Researcher: Which surface of the target does this antibody Fv cover?

Modeller: It covers a patch of strands, helices and loops, mixing hydrophobic and charged side chains, on a nucleotidyltransferase domain-containing protein from Myxococcia. All structures and binding outcomes here are computed estimates, not measurements.

Researcher: The target sequence is: MTERQIRKAIAKVLAGFSAELRGVRVVLFGSRARGTARPRSDYDLGLLGSGRLDARLLFDIRDALERLPTLARFDVVDLGRSDEQFRSRVLEHAEVIFHA

The starting design, numbered sequentially along each chain, is: VH: QVQLPESGPRLVKPSETLSLTCSVSGESISKSRRLWTWIRQHPGKGLEWIGNIDHDGSTNYSPSLKTRLTISIDTSKNQFYLRLNSATAADTAVYYCARATTLASDIGPILLGIDVWGQGTTVTVSS VL: DIVMTQSPLSLPVTPGEPASISCRSSQSLFNIQGGNSLDWYLQKPGQSPQLLIYLNFLRASGVPDRFSGSGSGTYFTLKISRVEAEDVGVYYCMQSFQASSTFGQGTKVEIK

The predicted pose of the binder on its target:
Amino acid sequence: MTERQIRKAIAKVLAGFSAELRGVRVVLFGSRARGTARPRSDYDLGLLGSGRLDARLLFDIRDALERLPTLARFDVVDLGRSDEQFRSRVLEHAEVIFHA
Amino acid sequence: QVQLPESGPRLVKPSETLSLTCSVSGESISKSRRLWTWIRQHPGKGLEWIGNIDHDGSTNYSPSLKTRLTISIDTSKNQFYLRLNSATAADTAVYYCARATTLASDIGPILLGIDVWGQGTTVTVSS
Amino acid sequence: DIVMTQSPLSLPVTPGEPASISCRSSQSLFNIQGGNSLDWYLQKPGQSPQLLIYLNFLRASGVPDRFSGSGSGTYFTLKISRVEAEDVGVYYCMQSFQASSTFGQGTKVEIK
């Protein structure tokens, strides 16, 4: 799959979680968002929700993404619960890729 | 460390132009995902948002000040500026320059707060 | 213009107790893509303002976890779970839903 195809596939997987992702933004961050990604680079997804997100939701999203027909790996992070300095640095180059 | 000292005349006569400079240190003002912001605080009062400018020179202005207000940027000097024409005593305030950071989205930039503030400079408009 | 109205305007507090400040907007600050575009700021005596909370619920770097934001649409609350002496100052909400932002009038928090 091309990067464009993978990004479209990510959005489709996330749409299957629309009820759980209501009021949650999903951002792409890391090397894929900066345009510095290598072919083996992960897709780093951050969730920005109001309050806590269920750890099961993060696992289910990552599991669904890992089933895509690609060798790319996926990381799913609850940015609302992450370290504030880390979040600030990540969001400088992030882009919103999904909203419910 | 990003710092935003304000400078300019501390006394302005009525009807003249209030002009301030914000000198940015610790990062390039050409950096994307930034809104370079002016805020003021009248004596004994709260904060009033004035306007902002991005690295490309696109501006947003407070509607109440828009007809008198110009914000500009000079990337070669790493500075941005406030001009407020036809000053009156009502423009007497502490003026802050500040930095806001934005998140990209398909509907435009989303503000992530005004996270760096200057120390403020007092401007008095009096005859 | 979006008008931001804070309550109370003056809040005497006792250290160790919770405190709550409300902010009401004249129109909804919720964007389905952006969430609620509402910030909270603290101006300690003699200091420049500092960011506490952005996008209603995200703490800025270095802000203690005793500060939290909640609410949606037109009504928002800043809570301090256990007030400390260093928390005195004037608290402001600000909307960034429009490109032209507006602040609330401020809430002065002081030790009684």

What does heavy L103F do in the first round?

Modeller: Heavy L103, in CDR-H3, rests against target V27, A94 and V96. Phenylalanine is predicted to diminish binding sharply, so the start remains the working design. The variant has no reliable pose, but the ring may be too bulky for this hydrophobic patch.

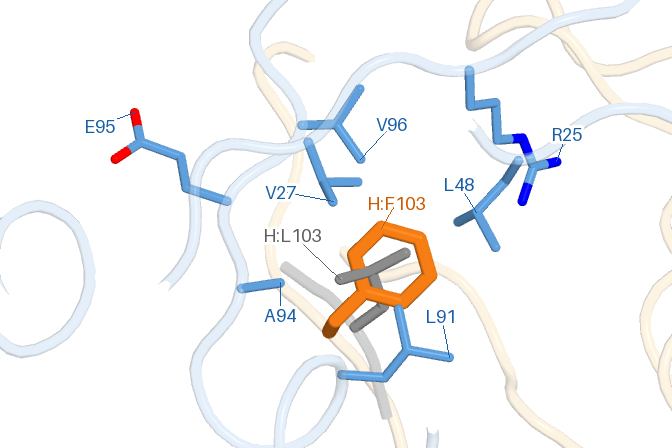
Heavy L103F near target V27, A94 and V96, with the old side chain gray, the new one orange and target residues blue. The close-ups each come from a single predicted structure, whose polar contacts are dashed; only those that persist from model to model count as bonds in the text.

Researcher: And light Q33R?

Modeller: This CDR-L1 glutamine lies against target H99 and hydrogen-bonds to it. The replacement ranks worse and is dropped. Arginine keeps the contact without the hydrogen bond, and a long, positive side chain may be unsuitable on a loop so near target R25.

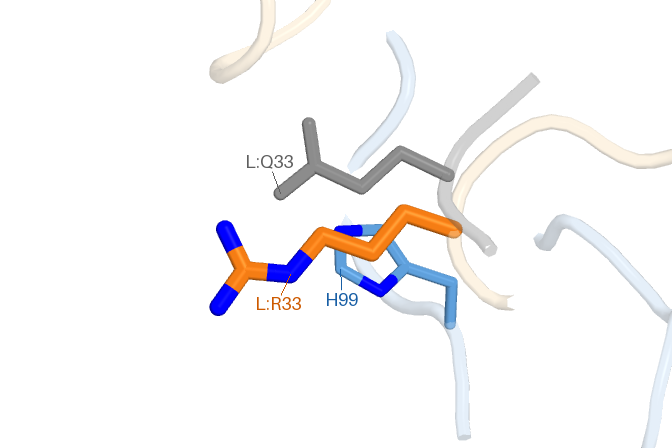
Light Q33R beside target H99.

Researcher: What about heavy L103S with light L55N?

Modeller: Heavy L103 covers that hydrophobic patch, while light L55, in CDR-L2, touches target R25. Computed binding falls steeply, and no dependable pose emerges. Swapping leucines for small polar residues probably sacrifices nonpolar packing, though their effects cannot be separated.

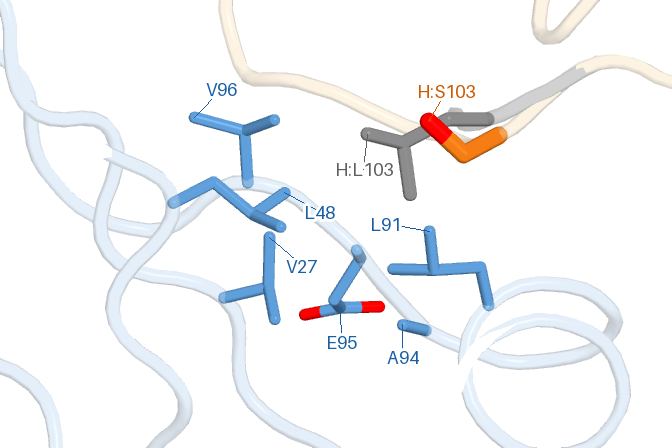
Heavy L103S, overlaid on the earlier design's pose, near target V27, A94 and V96.

Researcher: How do heavy A104V and light F57H fare together?

Modeller: Heavy A104 shares a backbone hydrogen bond with target V96, and light F57 lies over target G49 and S50. Predicted binding is essentially unchanged, so neither is adopted. Valine preserves the bond and reaches target E95; histidine preserves the packing and hydrogen-bonds to the G49 backbone. Extra contacts need not bring a net benefit.

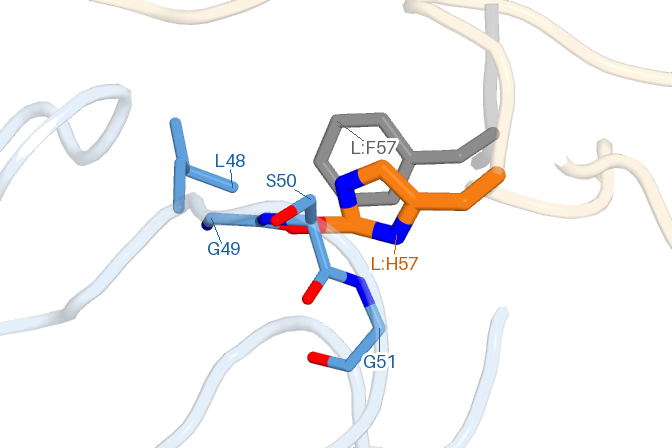
Light F57H beside target G49 and S50.

Researcher: What happens with light R59W?

Modeller: This CDR-L2 arginine leans on target E84 and forms a salt bridge with it, while its backbone hydrogen-bonds to target R87. The result is a large predicted loss. The variant cannot be placed confidently, but tryptophan has no charge to pair with E84, which is a likely cause.

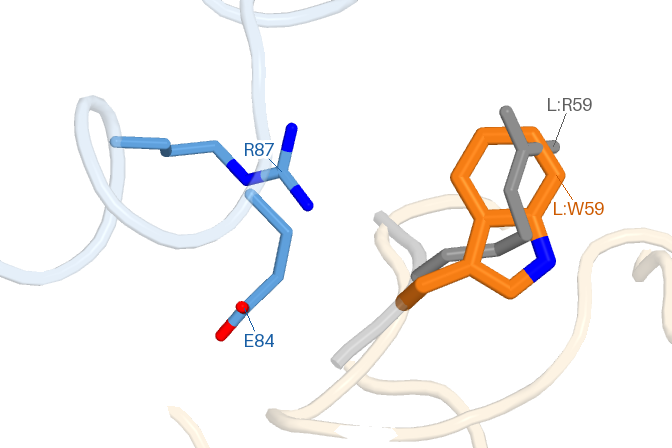
Light R59W with target E84 and R87.

Researcher: And light L58V with light R59F?

Modeller: Light L58 touches target R87, next to the bridge between light R59 and target E84. The modelled interaction gets much weaker, leaving the pose uncertain. That fits a need for positive charge at light position 59, although the shorter valine may contribute.

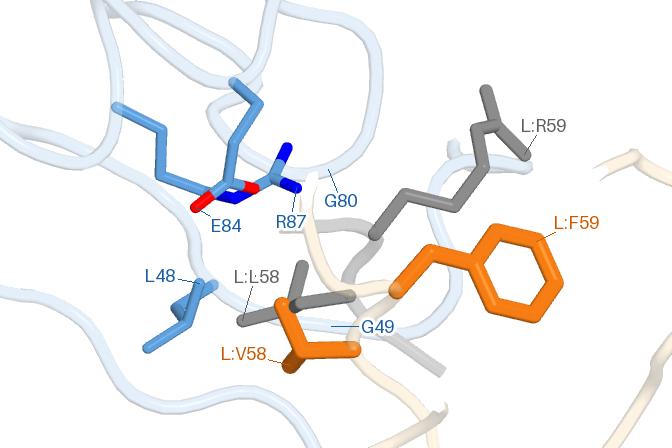
Light L58V and R59F near target L48, E84 and R87.

Researcher: What if light R59W comes with light S61R?

Modeller: Light S61 only grazes target E84 and Q85, whereas light R59 supplies the salt bridge. This pair ranks far worse, with no trustworthy pose. An arginine two positions along apparently cannot make up for the tryptophan replacement.

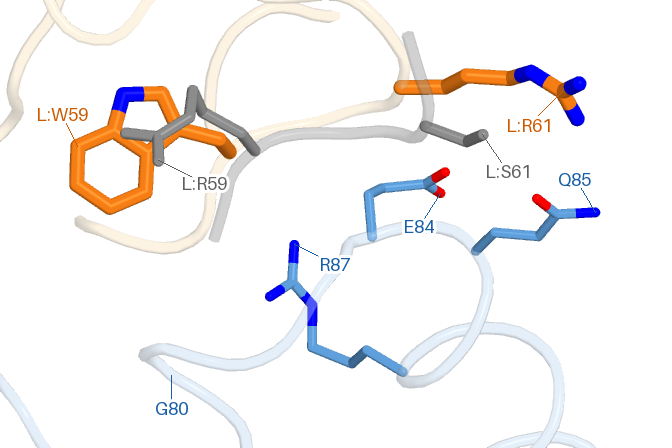
Light R59W and S61R near target E84, Q85 and R87.

Researcher: How about heavy I110R with light L58Y?

Modeller: Heavy I110, in CDR-H3, sits against target R25, and light L58 against target R87. Computed binding drops heavily, so the working design is still the start. Without a credible pose, repulsion between arginines and crowding by tyrosine are both only possibilities.

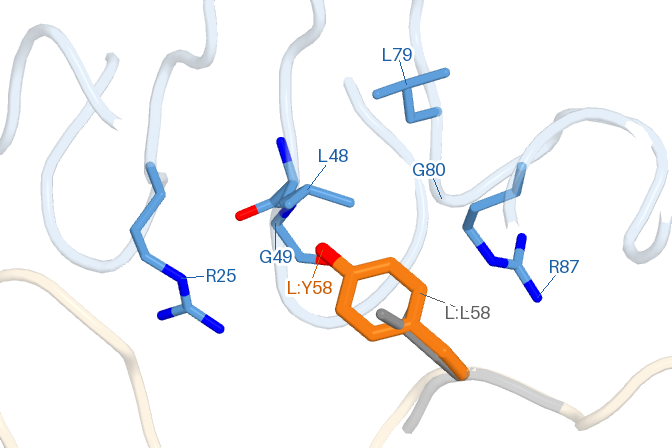
Light L58Y, overlaid on the earlier design's pose, near target L48 and R87.

Researcher: What does light N31D do?

Modeller: Light N31, in CDR-L1, has no consistent contact with the target. Aspartate is predicted to boost binding greatly and enters the working design. It forms a salt bridge with target R25. Light Q33 also meets R25, moving its hydrogen bond there from target H99, while light G34 loses its backbone bond to R25. The likely benefit is complementary charge with almost no added bulk.

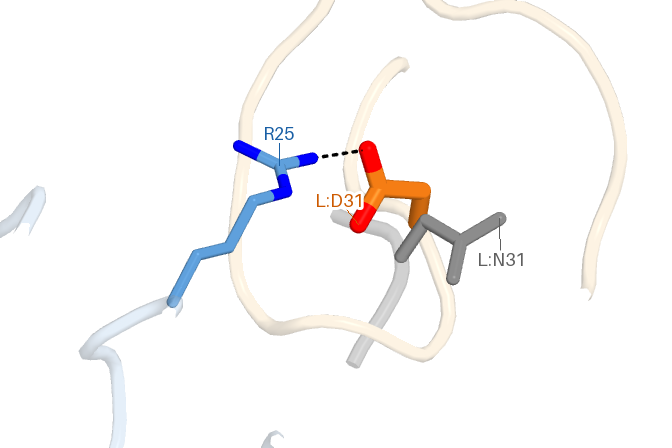
Light N31D beside target R25.

Researcher: And heavy A104P together with light Q33T?

Modeller: Heavy A104 now touches target E95 besides bonding to the V96 backbone. Light Q33 contacts target R25 and H99, hydrogen-bonding to the former. The modelled interaction gets stronger, and both are kept.

Proline only brushes target A94 and V96, and threonine rests on H99. Elsewhere, heavy R33 gains packing against target E92 and a hydrogen bond to the H93 backbone, and heavy D106 bonds to target H99. However, light D31 loses its salt bridge, and light L58 its contact with target L48. The loops may be settling differently, but these contacts give no clear explanation, and neither replacement can be credited alone.

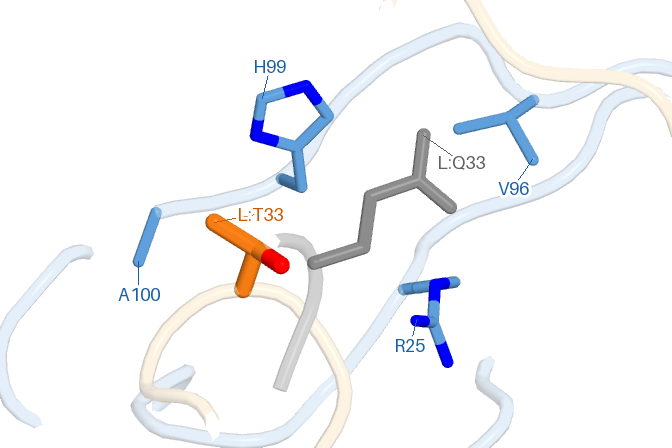
Light Q33T among target R25, V96, H99 and A100.

Researcher: What comes of heavy T101R?

Modeller: This CDR-H3 threonine makes no lasting target contact. The round brings a predicted gain, and the arginine is carried forward. It forms a salt bridge with target E92 and hydrogen-bonds to both the side chain and backbone of target S88. Its length probably spans a gap that threonine cannot. The light D31 bridge also returns and heavy L103 reaches target E95, though a few other loop contacts lapse.

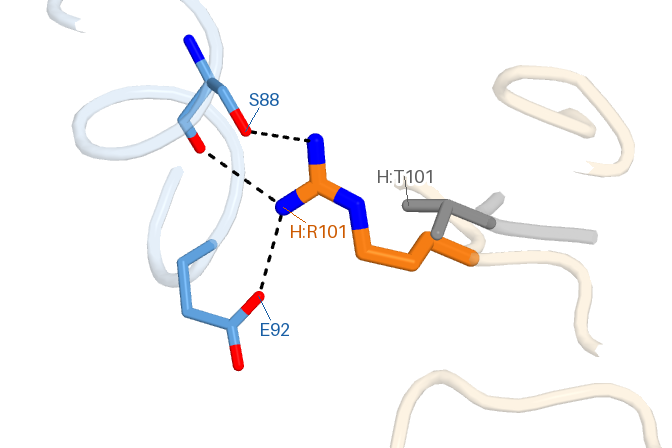
Heavy T101R with target S88 and E92.

Researcher: What about light S37Q plus light S101H?

Modeller: In the working design, light S37 of CDR-L1 hydrogen-bonds to target R25, while light S101 of CDR-L3 has no regular target partner. Computed binding goes down, and the pair is set aside. Glutamine scarcely meets R25, histidine finds no steady contact, and some packing on target R22, E95 and H99 disappears. Glutamine may be too long to reproduce serine's bond.

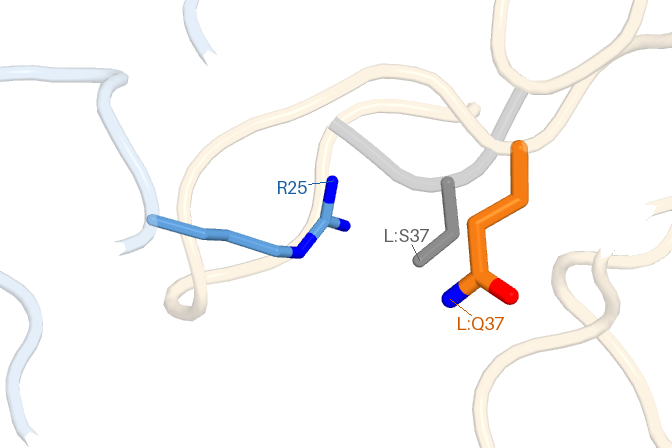
Light S37Q beside target R25.

Researcher: And light S37Q with heavy S32K?

Modeller: Light S37 has that bond to target R25; heavy S32, in CDR-H1, has no stable hold on the target. This combination also ranks worse. Lysine stays unengaged, glutamine only skims R25, and the same packing is lost, although heavy R101 adds contact with target S88. Similar losses in both rounds point to light S37Q, though it is not tested alone.

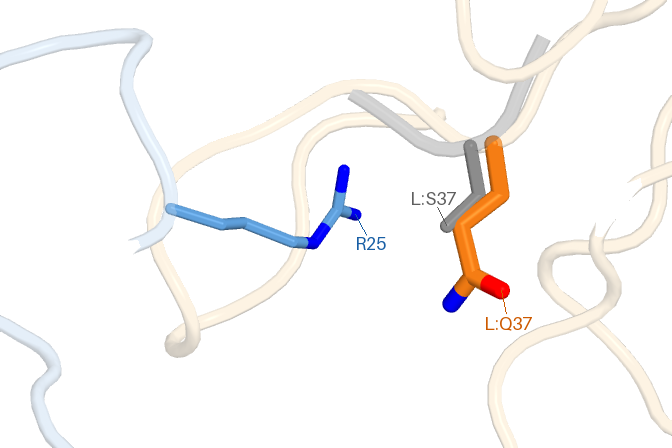
Light S37Q and target R25 in this round's variant.

Researcher: How does heavy L103F behave in the current working design?

Modeller: The leucine now contacts target V27, A94, E95 and V96. Replacing it is predicted to diminish binding, so it stays. Phenylalanine keeps V27 and V96 but trades A94 and E95 for target L48. Also lost are a backbone bond between heavy P104 and target V96, light I32's packing on target H99, and light R59's bridge to target E84. The larger ring seems to nudge the wider interface out of place.

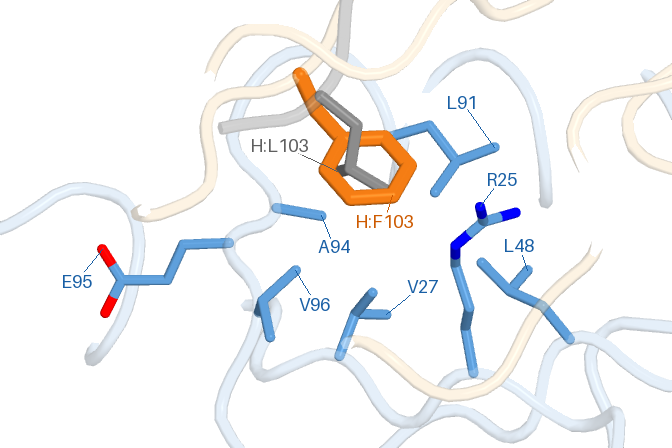
Heavy L103F among target V27, L48, A94 and V96.

Researcher: What does light I32L do?

Modeller: This CDR-L1 isoleucine lies against target H99 and shares a backbone hydrogen bond with target A100. Computed binding holds about level, and isoleucine is retained. Leucine makes only glancing contact with both, and heavy D106 loses its packing on H99. These contacts at the target's chain end may contribute little.

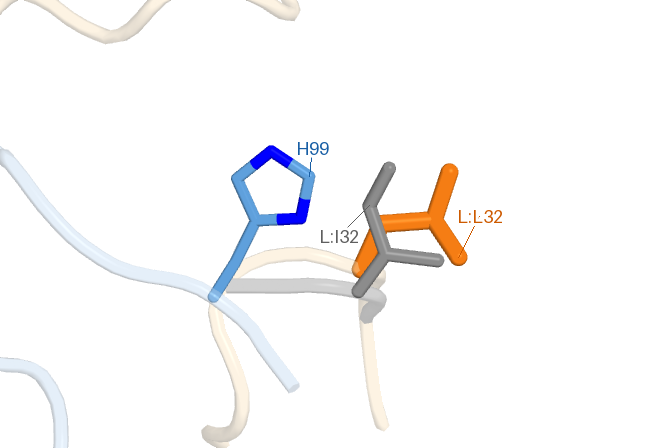
Light I32L beside target H99.

Researcher: Which design is best overall?

Modeller: The one carrying light N31D, light Q33T, heavy A104P and heavy T101R. It ranks far better than the start, and its interface is confidently predicted.

Its sequence is: VH: QVQLPESGPRLVKPSETLSLTCSVSGESISKSRRLWTWIRQHPGKGLEWIGNIDHDGSTNYSPSLKTRLTISIDTSKNQFYLRLNSATAADTAVYYCARARTLPSDIGPILLGIDVWGQGTTVTVSS VL: DIVMTQSPLSLPVTPGEPASISCRSSQSLFDITGGNSLDWYLQKPGQSPQLLIYLNFLRASGVPDRFSGSGSGTYFTLKISRVEAEDVGVYYCMQSFQASSTFGQGTKVEIK

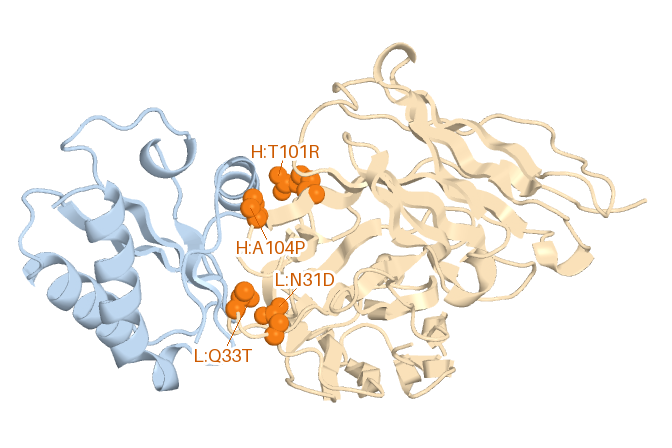
The whole final complex, with the target pale blue, the binder pale orange and side chains that differ from the start as orange spheres.

Researcher: So what does this target want from a binder?

Modeller: The predictions favor matched charges around a closely fitted hydrophobic patch. Light D31 pairs with target R25, light R59 with target E84, and heavy R101 with target E92, which heavy K31 and R34 also engage. At heavy position 103, leucine suits target V27, A94 and V96 better than phenylalanine does. A small hydrogen-bonding residue appears preferable at light position 37, while heavy P104 and light T33 are supported only as a pair.

They disfavor aromatics in place of light R59, a bulky ring at heavy position 103, and arginine at light position 33. With less certainty, because the replacements come in pairs, they also argue against making heavy L103, heavy I110 or light L55 polar, or changing the size of light L58.